A phenylalanine on a helix, with a strand tyrosine nearby, marked the site on this target, a RelE/ParE family toxin of a type II toxin-antitoxin system from Lentilactobacillus kefiri. The binder was a nanobody. All complexes here were modelled, so every binding outcome is a prediction rather than a measurement.

Target sequence: MEKYELLYTDSFANSLDTFISDWKKLKLSQKKIDQYVQKIFELVHSLEYFSDRFADVTDLYQFDQRTRRILIGRQYAIMYRVDQKSRRVYVGSLVSQTQMNFKF

Starting nanobody: EVQLVESGGGLVQAGGSLRLSCAASGRTDSIVAIGWFRQAPGKERTFVARILWFADLAYYADSVKGRFTISRDNAKNTVYLQMNSLKPEDTAIYYCAASNGYNIEEGVSYWGQGTQVTVSS

In silico complex, binder last:
Amino acid sequence: MEKYELLYTDSFANSLDTFISDWKKLKLSQKKIDQYVQKIFELVHSLEYFSDRFADVTDLYQFDQRTRRILIGRQYAIMYRVDQKSRRVYVGSLVSQTQMNFKF
Amino acid sequence: EVQLVESGGGLVQAGGSLRLSCAASGRTDSIVAIGWFRQAPGKERTFVARILWFADLAYYADSVKGRFTISRDNAKNTVYLQMNSLKPEDTAIYYCAASNGYNIEEGVSYWGQGTQVTVSS
Repeated sequence: MEKYELLYTDSFANSLDTFISDWKKLKLSQKKIDQYVQKIFELVHSLEYFSDRFADVTDLYQFDQRTRRILIGRQYAIMYRVDQKSRRVYVGSLVSQTQMNFKF
Repeated sequence: EVQLVESGGGLVQAGGSLRLSCAASGRTDSIVAIGWFRQAPGKERTFVARILWFADLAYYADSVKGRFTISRDNAKNTVYLQMNSLKPEDTAIYYCAASNGYNIEEGVSYWGQGTQVTVSS
């Protein structure tokens, strides 16, 4: 079983930090925030072995590179890209599911 | 790989403060969580605190809540542990730890060499 290396982009880091800050402003408990973040990383870590499991959304968002999307419940999504030659997965933006303008 | 280098340990009287630093270098774009463990003489290494590498989401062991604060400086790839109201029970070797996974207590990927903190009564 081939293992892919996960690399976290600045877009992922900045978007996650922003969502966590916003959840704190909305007074979500630490436990609830930890649950959301744990779920995010559970899904992302599955990409080490199952990088093709989620839908290709390149045309949906008009990306210029093949891009896939992980849905998190009804509210959020994570973008990612696979480089099969180097066996790397690049983890991109965390966005709301209604958001249509964002960079990878 | 990732290299972790601690500094800032020393001798301090009870009630005092110290700030530990951990500088990370290498492939830091794969790190998810970073933090501190400690080991008192004759005891097991135990969790102290961690923060996400790229977001301000910190978690503390109950024994240090309210006294210790973990923080990070993104520009320097450095994590700090501010230790206030120190007690003799805090005496230990403090280890910087980083993980490629979310839950650092389930698996540490990289360890530093440790820095001694001694709190006298």

Numbering runs sequentially along each chain, without an antibody scheme. The nanobody's CDR1 lay along the target strand carrying Tyr8, CDR2 covered helical residues including Phe12, Ile20 and Val37, and CDR3 reached Phe41 and His45. Each step mutated the baseline, the best nanobody so far.

## Step 1

Isoleucine in place of Ala55, with leucine in place of Tyr102, was predicted to impair binding severely. Ala55 had rested against the target's Asp17, while Tyr102 had hydrogen-bonded to its Asp34 and covered Val37, Gln38 and Phe41. No reliable complex emerged, and the baseline stayed.

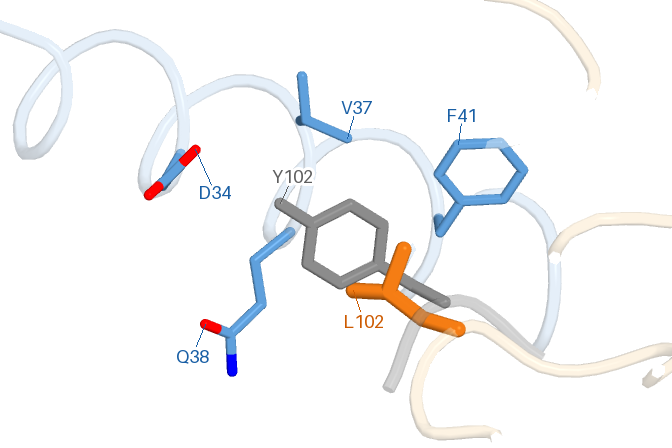
Leucine in place of Tyr102 by the target's Asp34, Val37, Gln38 and Phe41, with the old side chain gray, the new one orange and target residues blue. Only one of the repeated predictions is pictured each time, with dashes for its possible hydrogen bonds; only those that persist from model to model count as bonds in the text.

## Step 2

With lysine in place of Leu52 and tyrosine in place of Leu57, the modelled interaction got much weaker. Leu57 had packed against the target's Ile20, Ile33 and Val37, a patch Leu52 only grazed. The variant had no dependable pose, perhaps because polar groups suited that greasy surface poorly.

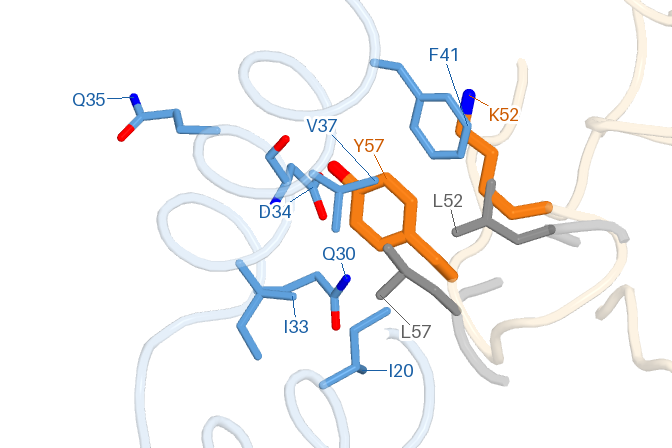
Tyrosine and lysine in place of Leu57 and Leu52, near the target's Ile20, Ile33 and Val37.

## Step 3

Asparagine in place of Gly101 and glutamate in place of Tyr102 were predicted to be harmless, though no improvement, so neither was kept. Asn101 brushed the target's His45 as glycine had. Of the tyrosine's partners, Glu102 retained only Phe41, a loss whose mildness the contacts did not explain.

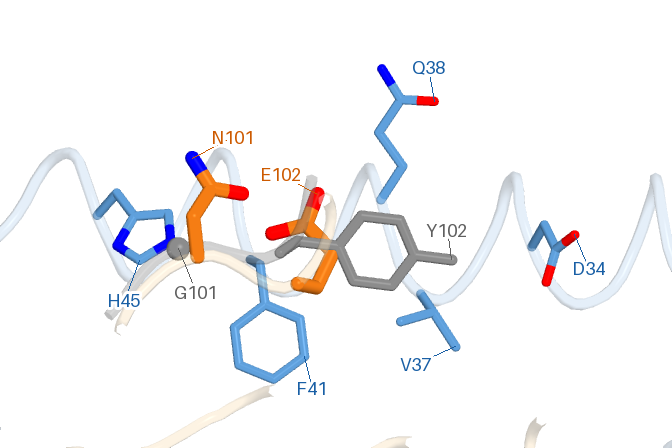
Glutamate and asparagine in place of Tyr102 and Gly101, near the target's Phe41 and His45.

## Step 4

Glutamate in place of Asp56, alongside arginine in place of Leu57, was expected to hurt badly. Asp56 had made a backbone hydrogen bond to the target's Lys24. The variant could not be placed with confidence, plausibly because arginine brought charge to the hydrophobic patch under Leu57.

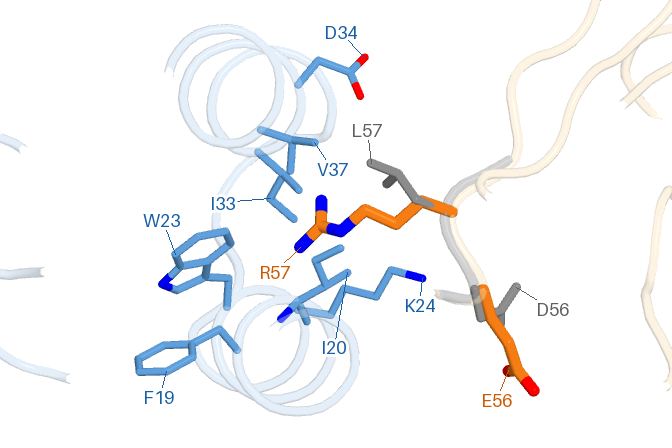
Arginine and glutamate in place of Leu57 and Asp56, laid onto the earlier pose by the target's Ile20, Lys24 and Ile33.

## Step 5

Histidine in place of Arg27 and phenylalanine in place of Asp56 were predicted to diminish binding sharply. Arginine's salt bridge to the target's Glu5 vanished, and the shorter, mostly neutral histidine found no steady partner. Phe56 kept the backbone bond to the target's Lys24 and added one to Asp17, making the lost bridge the likelier culprit.

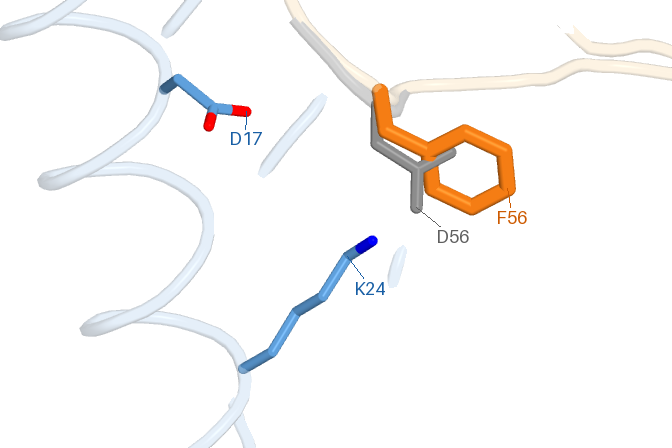
Phenylalanine in place of Asp56, by the target's Asp17 and Lys24.

## Step 6

Leucine in place of Ala55 plus glycine in place of Ala58 was predicted to be very harmful. Ala58 had made a backbone hydrogen bond to the target's Gln30. With no trustworthy pose, crowding by leucine at the target's Asp17 and a glycine-loosened loop both remained possible causes.

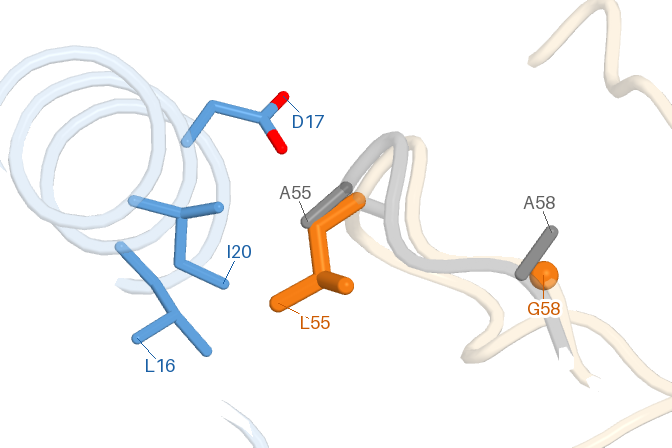
Leucine and glycine in place of Ala55 and Ala58, near the target's Leu16, Asp17 and Ile20.

## Step 7

The modelled interaction weakened greatly with valine in place of Leu52 and methionine in place of Tyr102. Val52 packed on the target's Val37 and Phe41, while Met102 lost Phe41 and the hydrogen bond to Asp34, which now paired with the binder's Arg50. CDR1 gave up its salt bridge to the target's Glu5 and backbone bond to Tyr8, suggesting a costly shift in pose.

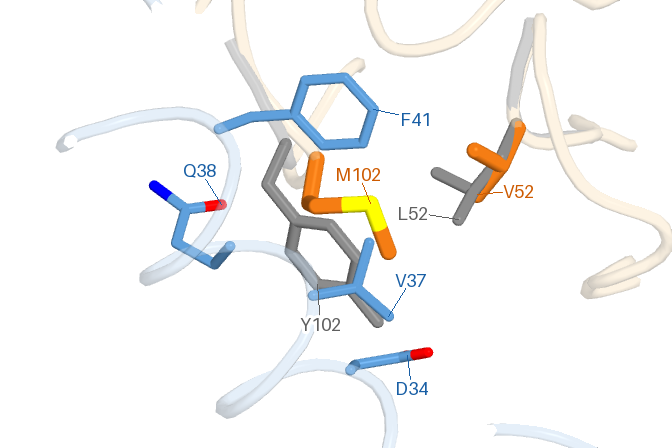
Methionine and valine in place of Tyr102 and Leu52, with the old binder laid onto the new pose by the target's Val37 and Phe41.

## Step 8

Phenylalanine in place of Arg50, with alanine in place of Gly101, was expected to hurt considerably. The original residues had only skimmed the target's Asp34 and His45, respectively, so their contacts did not explain why the model found no convincing complex.

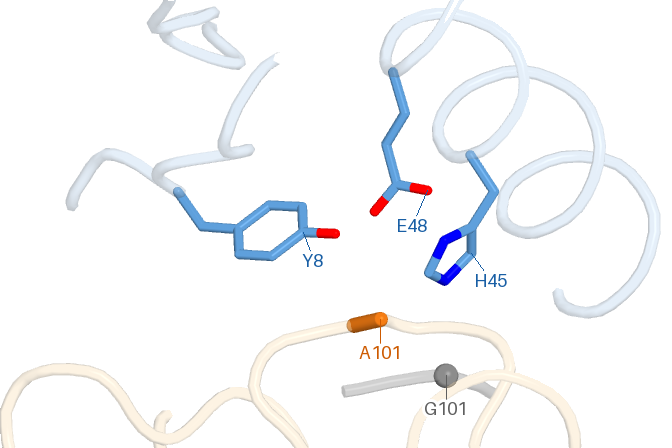
Alanine in place of Gly101, near the target's Tyr8, His45 and Glu48.

## Step 9

Valine in place of Asp29 and tyrosine in place of Phe54 were predicted to impair binding. Val29 lost the backbone-to-backbone bond with the target's Tyr8. Phe54 had nestled among the target's Tyr8, Phe12, Ala13, Leu16 and Phe41, but tyrosine kept only Tyr8 and Ala13, perhaps because its hydroxyl fitted this nonpolar pocket poorly.

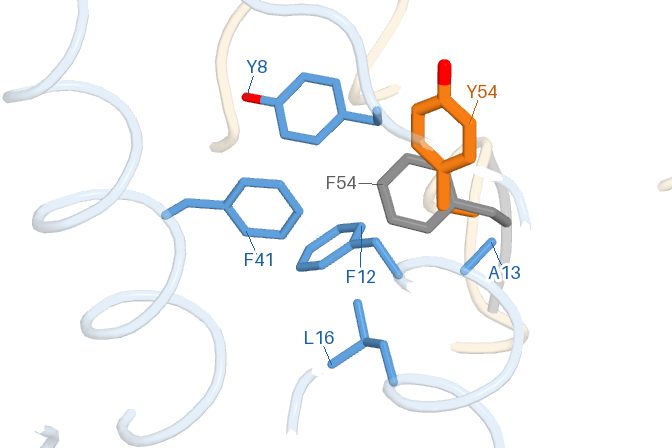
Tyrosine in place of Phe54, by the target's Tyr8, Phe12, Ala13, Leu16 and Phe41.

## Step 10

Valine in place of Leu57, together with glycine in place of Tyr102, was predicted to diminish binding greatly. No credible pose remained. Both mutations shrank side chains that had covered the target's Val37, probably stripping too much packing from its helix.

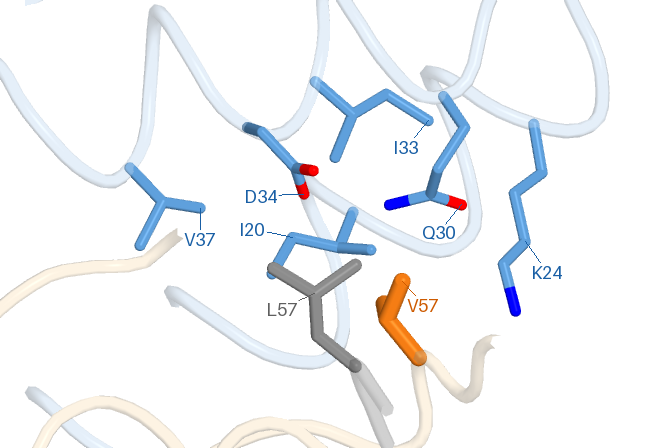
Valine in place of Leu57, near the target's Ile20, Ile33 and Val37.

## Step 11

Tyrosine in place of Arg27 and glutamine in place of Leu57 made the modelled interaction far weaker, leaving the pose uncertain. Tyrosine lacked the charge to pair with the target's Glu5, and glutamine offered a polar amide to its Ile20, Ile33 and Val37. Either could have mattered.

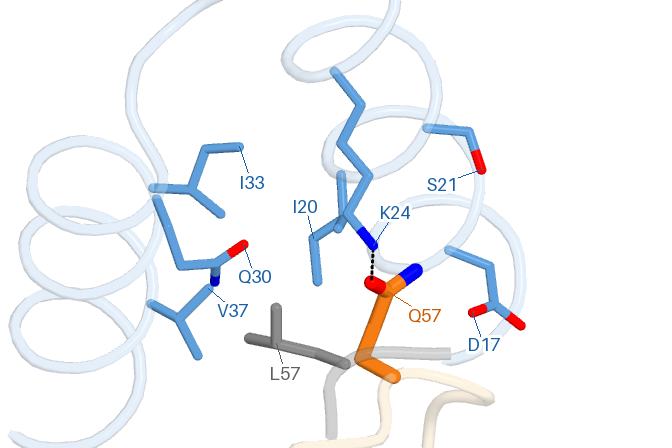
Glutamine in place of Leu57, near the target's Ile20, Ile33 and Val37.

## Step 12

Proline in place of Val32, with glycine in place of Ala55, was predicted to be harmful. Valine had touched the target's Tyr8 and Phe41, whereas proline reached only Phe41. Gly55 traded packing on the target's Asp17 for a backbone bond, and the binder's Phe54 lost Phe41. The starting design remained the baseline.

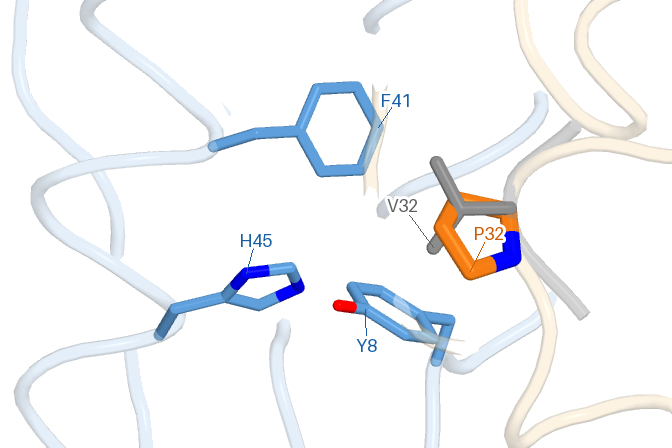
Proline in place of Val32, by the target's Tyr8 and Phe41.

## Step 13

Phenylalanine in place of Leu57 and leucine in place of Asn100 were predicted to boost binding, and both entered the baseline. The ring kept the target's Ile20 and Ile33 and exchanged Val37 for Gln30 and Asp34, apparently spreading further while staying nonpolar. Leu100 preserved the backbone hydrogen bond to the target's His45.

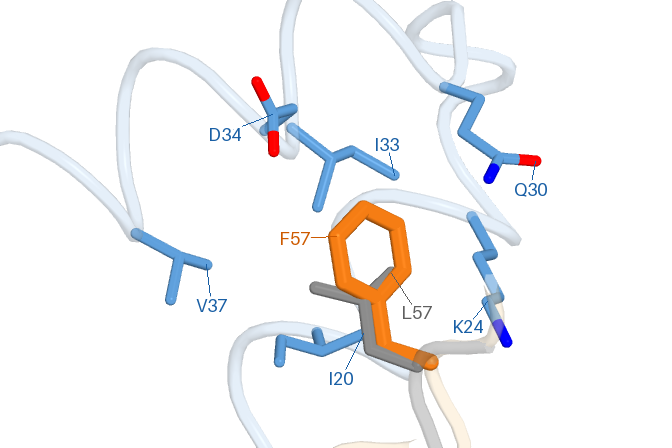
Phenylalanine in place of Leu57, among the target's Ile20, Gln30, Ile33 and Asp34.

## Step 14

With leucine in place of Phe54 and arginine in place of Gly101, the modelled interaction got stronger, and both were carried forward. Leucine matched the ring's contacts with the target's Tyr8, Phe12, Ala13 and Phe41. Arginine packed on the target's His45 and formed a salt bridge to Glu48, beyond glycine's reach, which probably contributed.

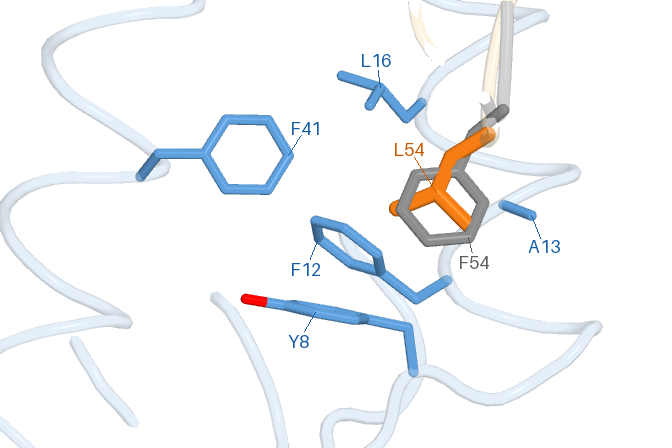
Leucine in place of Phe54, among the target's Tyr8, Phe12, Ala13 and Phe41.

## Step 15

Lysine in place of Leu100 and isoleucine in place of Tyr102 were expected to hurt, and were dropped. Lys100 lost the backbone bond to the target's His45. Ile102 still covered the target's Val37, Gln38 and Phe41 but, shorter and lacking a hydroxyl, let go of Asp34.

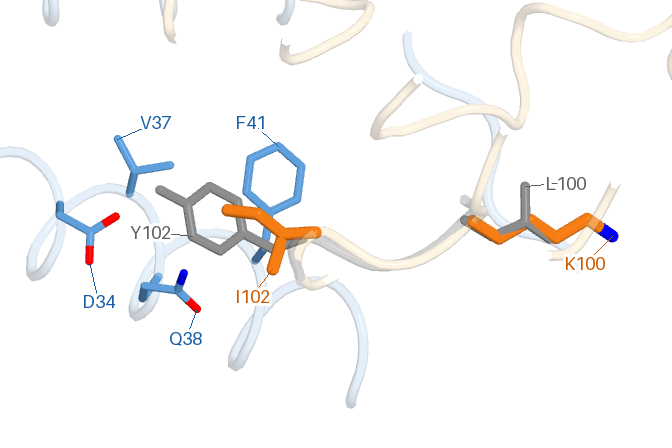
Isoleucine and lysine in place of Tyr102 and Leu100, with the target's Asp34, Val37, Gln38 and Phe41.

## Step 16

Leucine in place of Asp29, with asparagine back in place of Leu100, was predicted to diminish binding. Leu29 kept aspartate's packing on the target's Leu7 and backbone bond to Tyr8. Asn100 lost the bond to the target's His45, although it had made it in the starting design, so that bond seemed to depend on its surroundings.

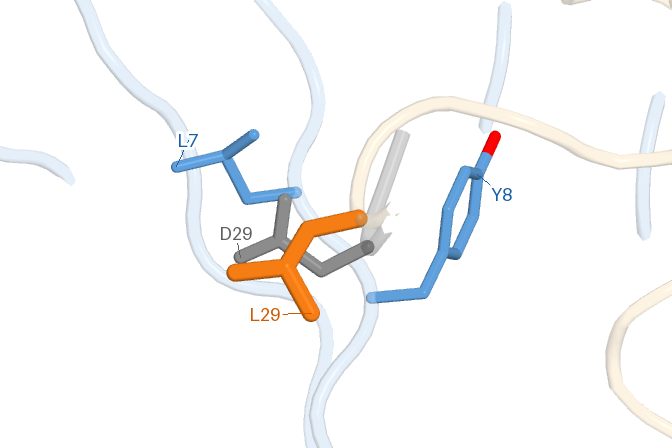
Leucine in place of Asp29, by the target's Leu7 and Tyr8.

## Step 17

Asparagine in place of Ala55 and leucine in place of Phe57 were predicted to be harmful. Asn55 hydrogen-bonded to the target's Asp17, but Leu57 reached only its Ile20 and Val37. The binder's Asp56 and Ala58 lost their backbone bonds to the target's Asp17, Lys24 and Gln30, suggesting CDR2 had been unseated.

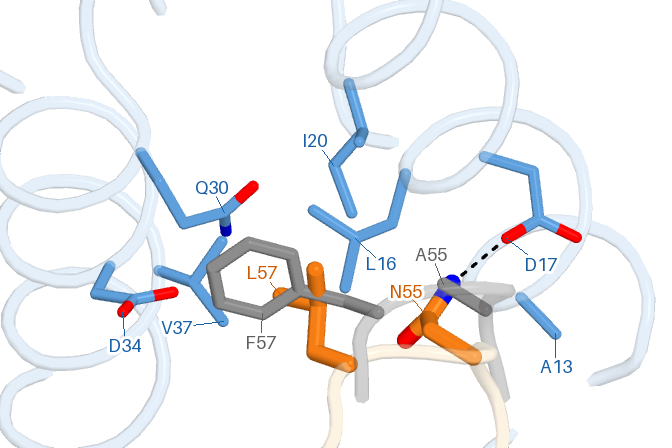
Leucine and asparagine in place of Phe57 and Ala55, near the target's Asp17, Ile20 and Val37.

## Step 18

Methionine in place of Ser30 plus arginine in place of Ala55 was predicted to impair binding heavily, and no reliable pose survived. Serine had lightly touched the target's strand from Glu5 to Tyr8, and alanine had sat against its Leu16 and Asp17. Either long replacement may have lacked room.

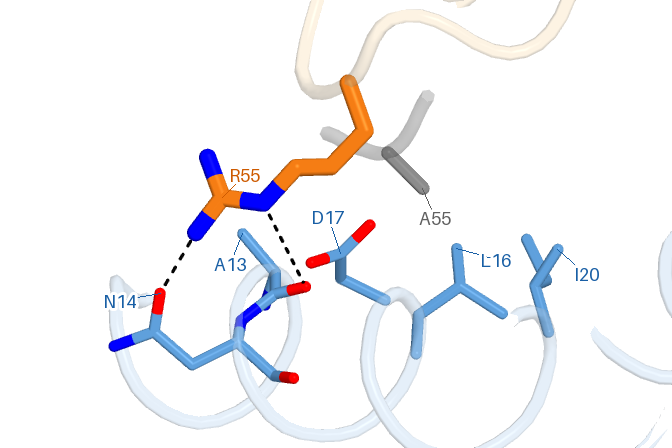
Arginine in place of Ala55, near the target's Ala13, Leu16 and Asp17.

## Step 19

Asparagine in place of Asp29 and threonine in place of Ala58 were expected to help, and both were kept. Asn29 retained the target's Leu7 and Tyr8, and Thr58 the backbone bond to its Gln30. The unchanged contacts left the gain unexplained.

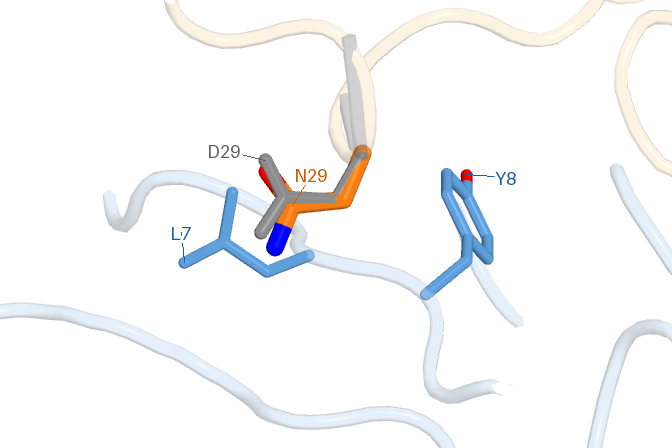
Asparagine in place of Asp29, by the target's Leu7 and Tyr8.

## What the target wants

The best design combined the mutations of steps 13, 14 and 19 and was predicted to bind far better than the start, with a confidently modelled interface.

Final nanobody: EVQLVESGGGLVQAGGSLRLSCAASGRTNSIVAIGWFRQAPGKERTFVARILWLADFTYYADSVKGRFTISRDNAKNTVYLQMNSLKPEDTAIYYCAASLRYNIEEGVSYWGQGTQVTVSS

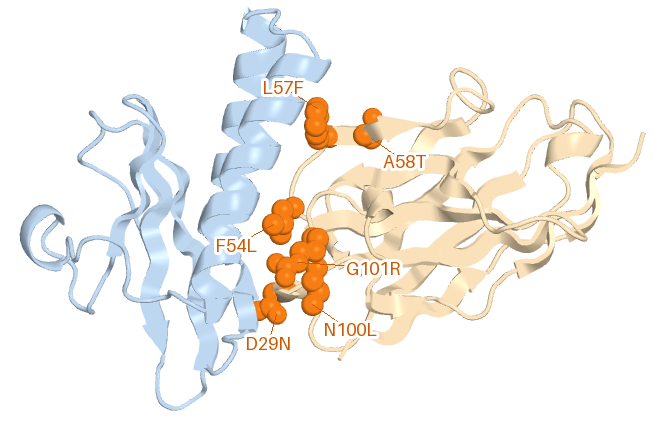
The final complex, target pale blue and binder pale orange, with side chains that differ from the start as orange spheres.

Because mutations came in pairs, individual credit remained an inference. The predictions favored a nonpolar core: the binder's Val32 and Leu54 against the target's Tyr8 and Phe41, and Phe57 over its Ile20 and Ile33. The binder's Tyr102 spanned the target's Asp34 to Phe41, although one variant tolerated glutamate there.

Around that core, they favored arginines at binder positions 27 and 101, facing the target's Glu5 and Glu48. They also favored backbone hydrogen bonds from the binder's Asn29, Asp56, Thr58 and Leu100 to the target's Tyr8, Lys24, Gln30 and His45, respectively. On the binder, they argued against polar or smaller side chains at 57, tyrosine at 54, loss of the charge at 27, and replacing the compact alanine at 55.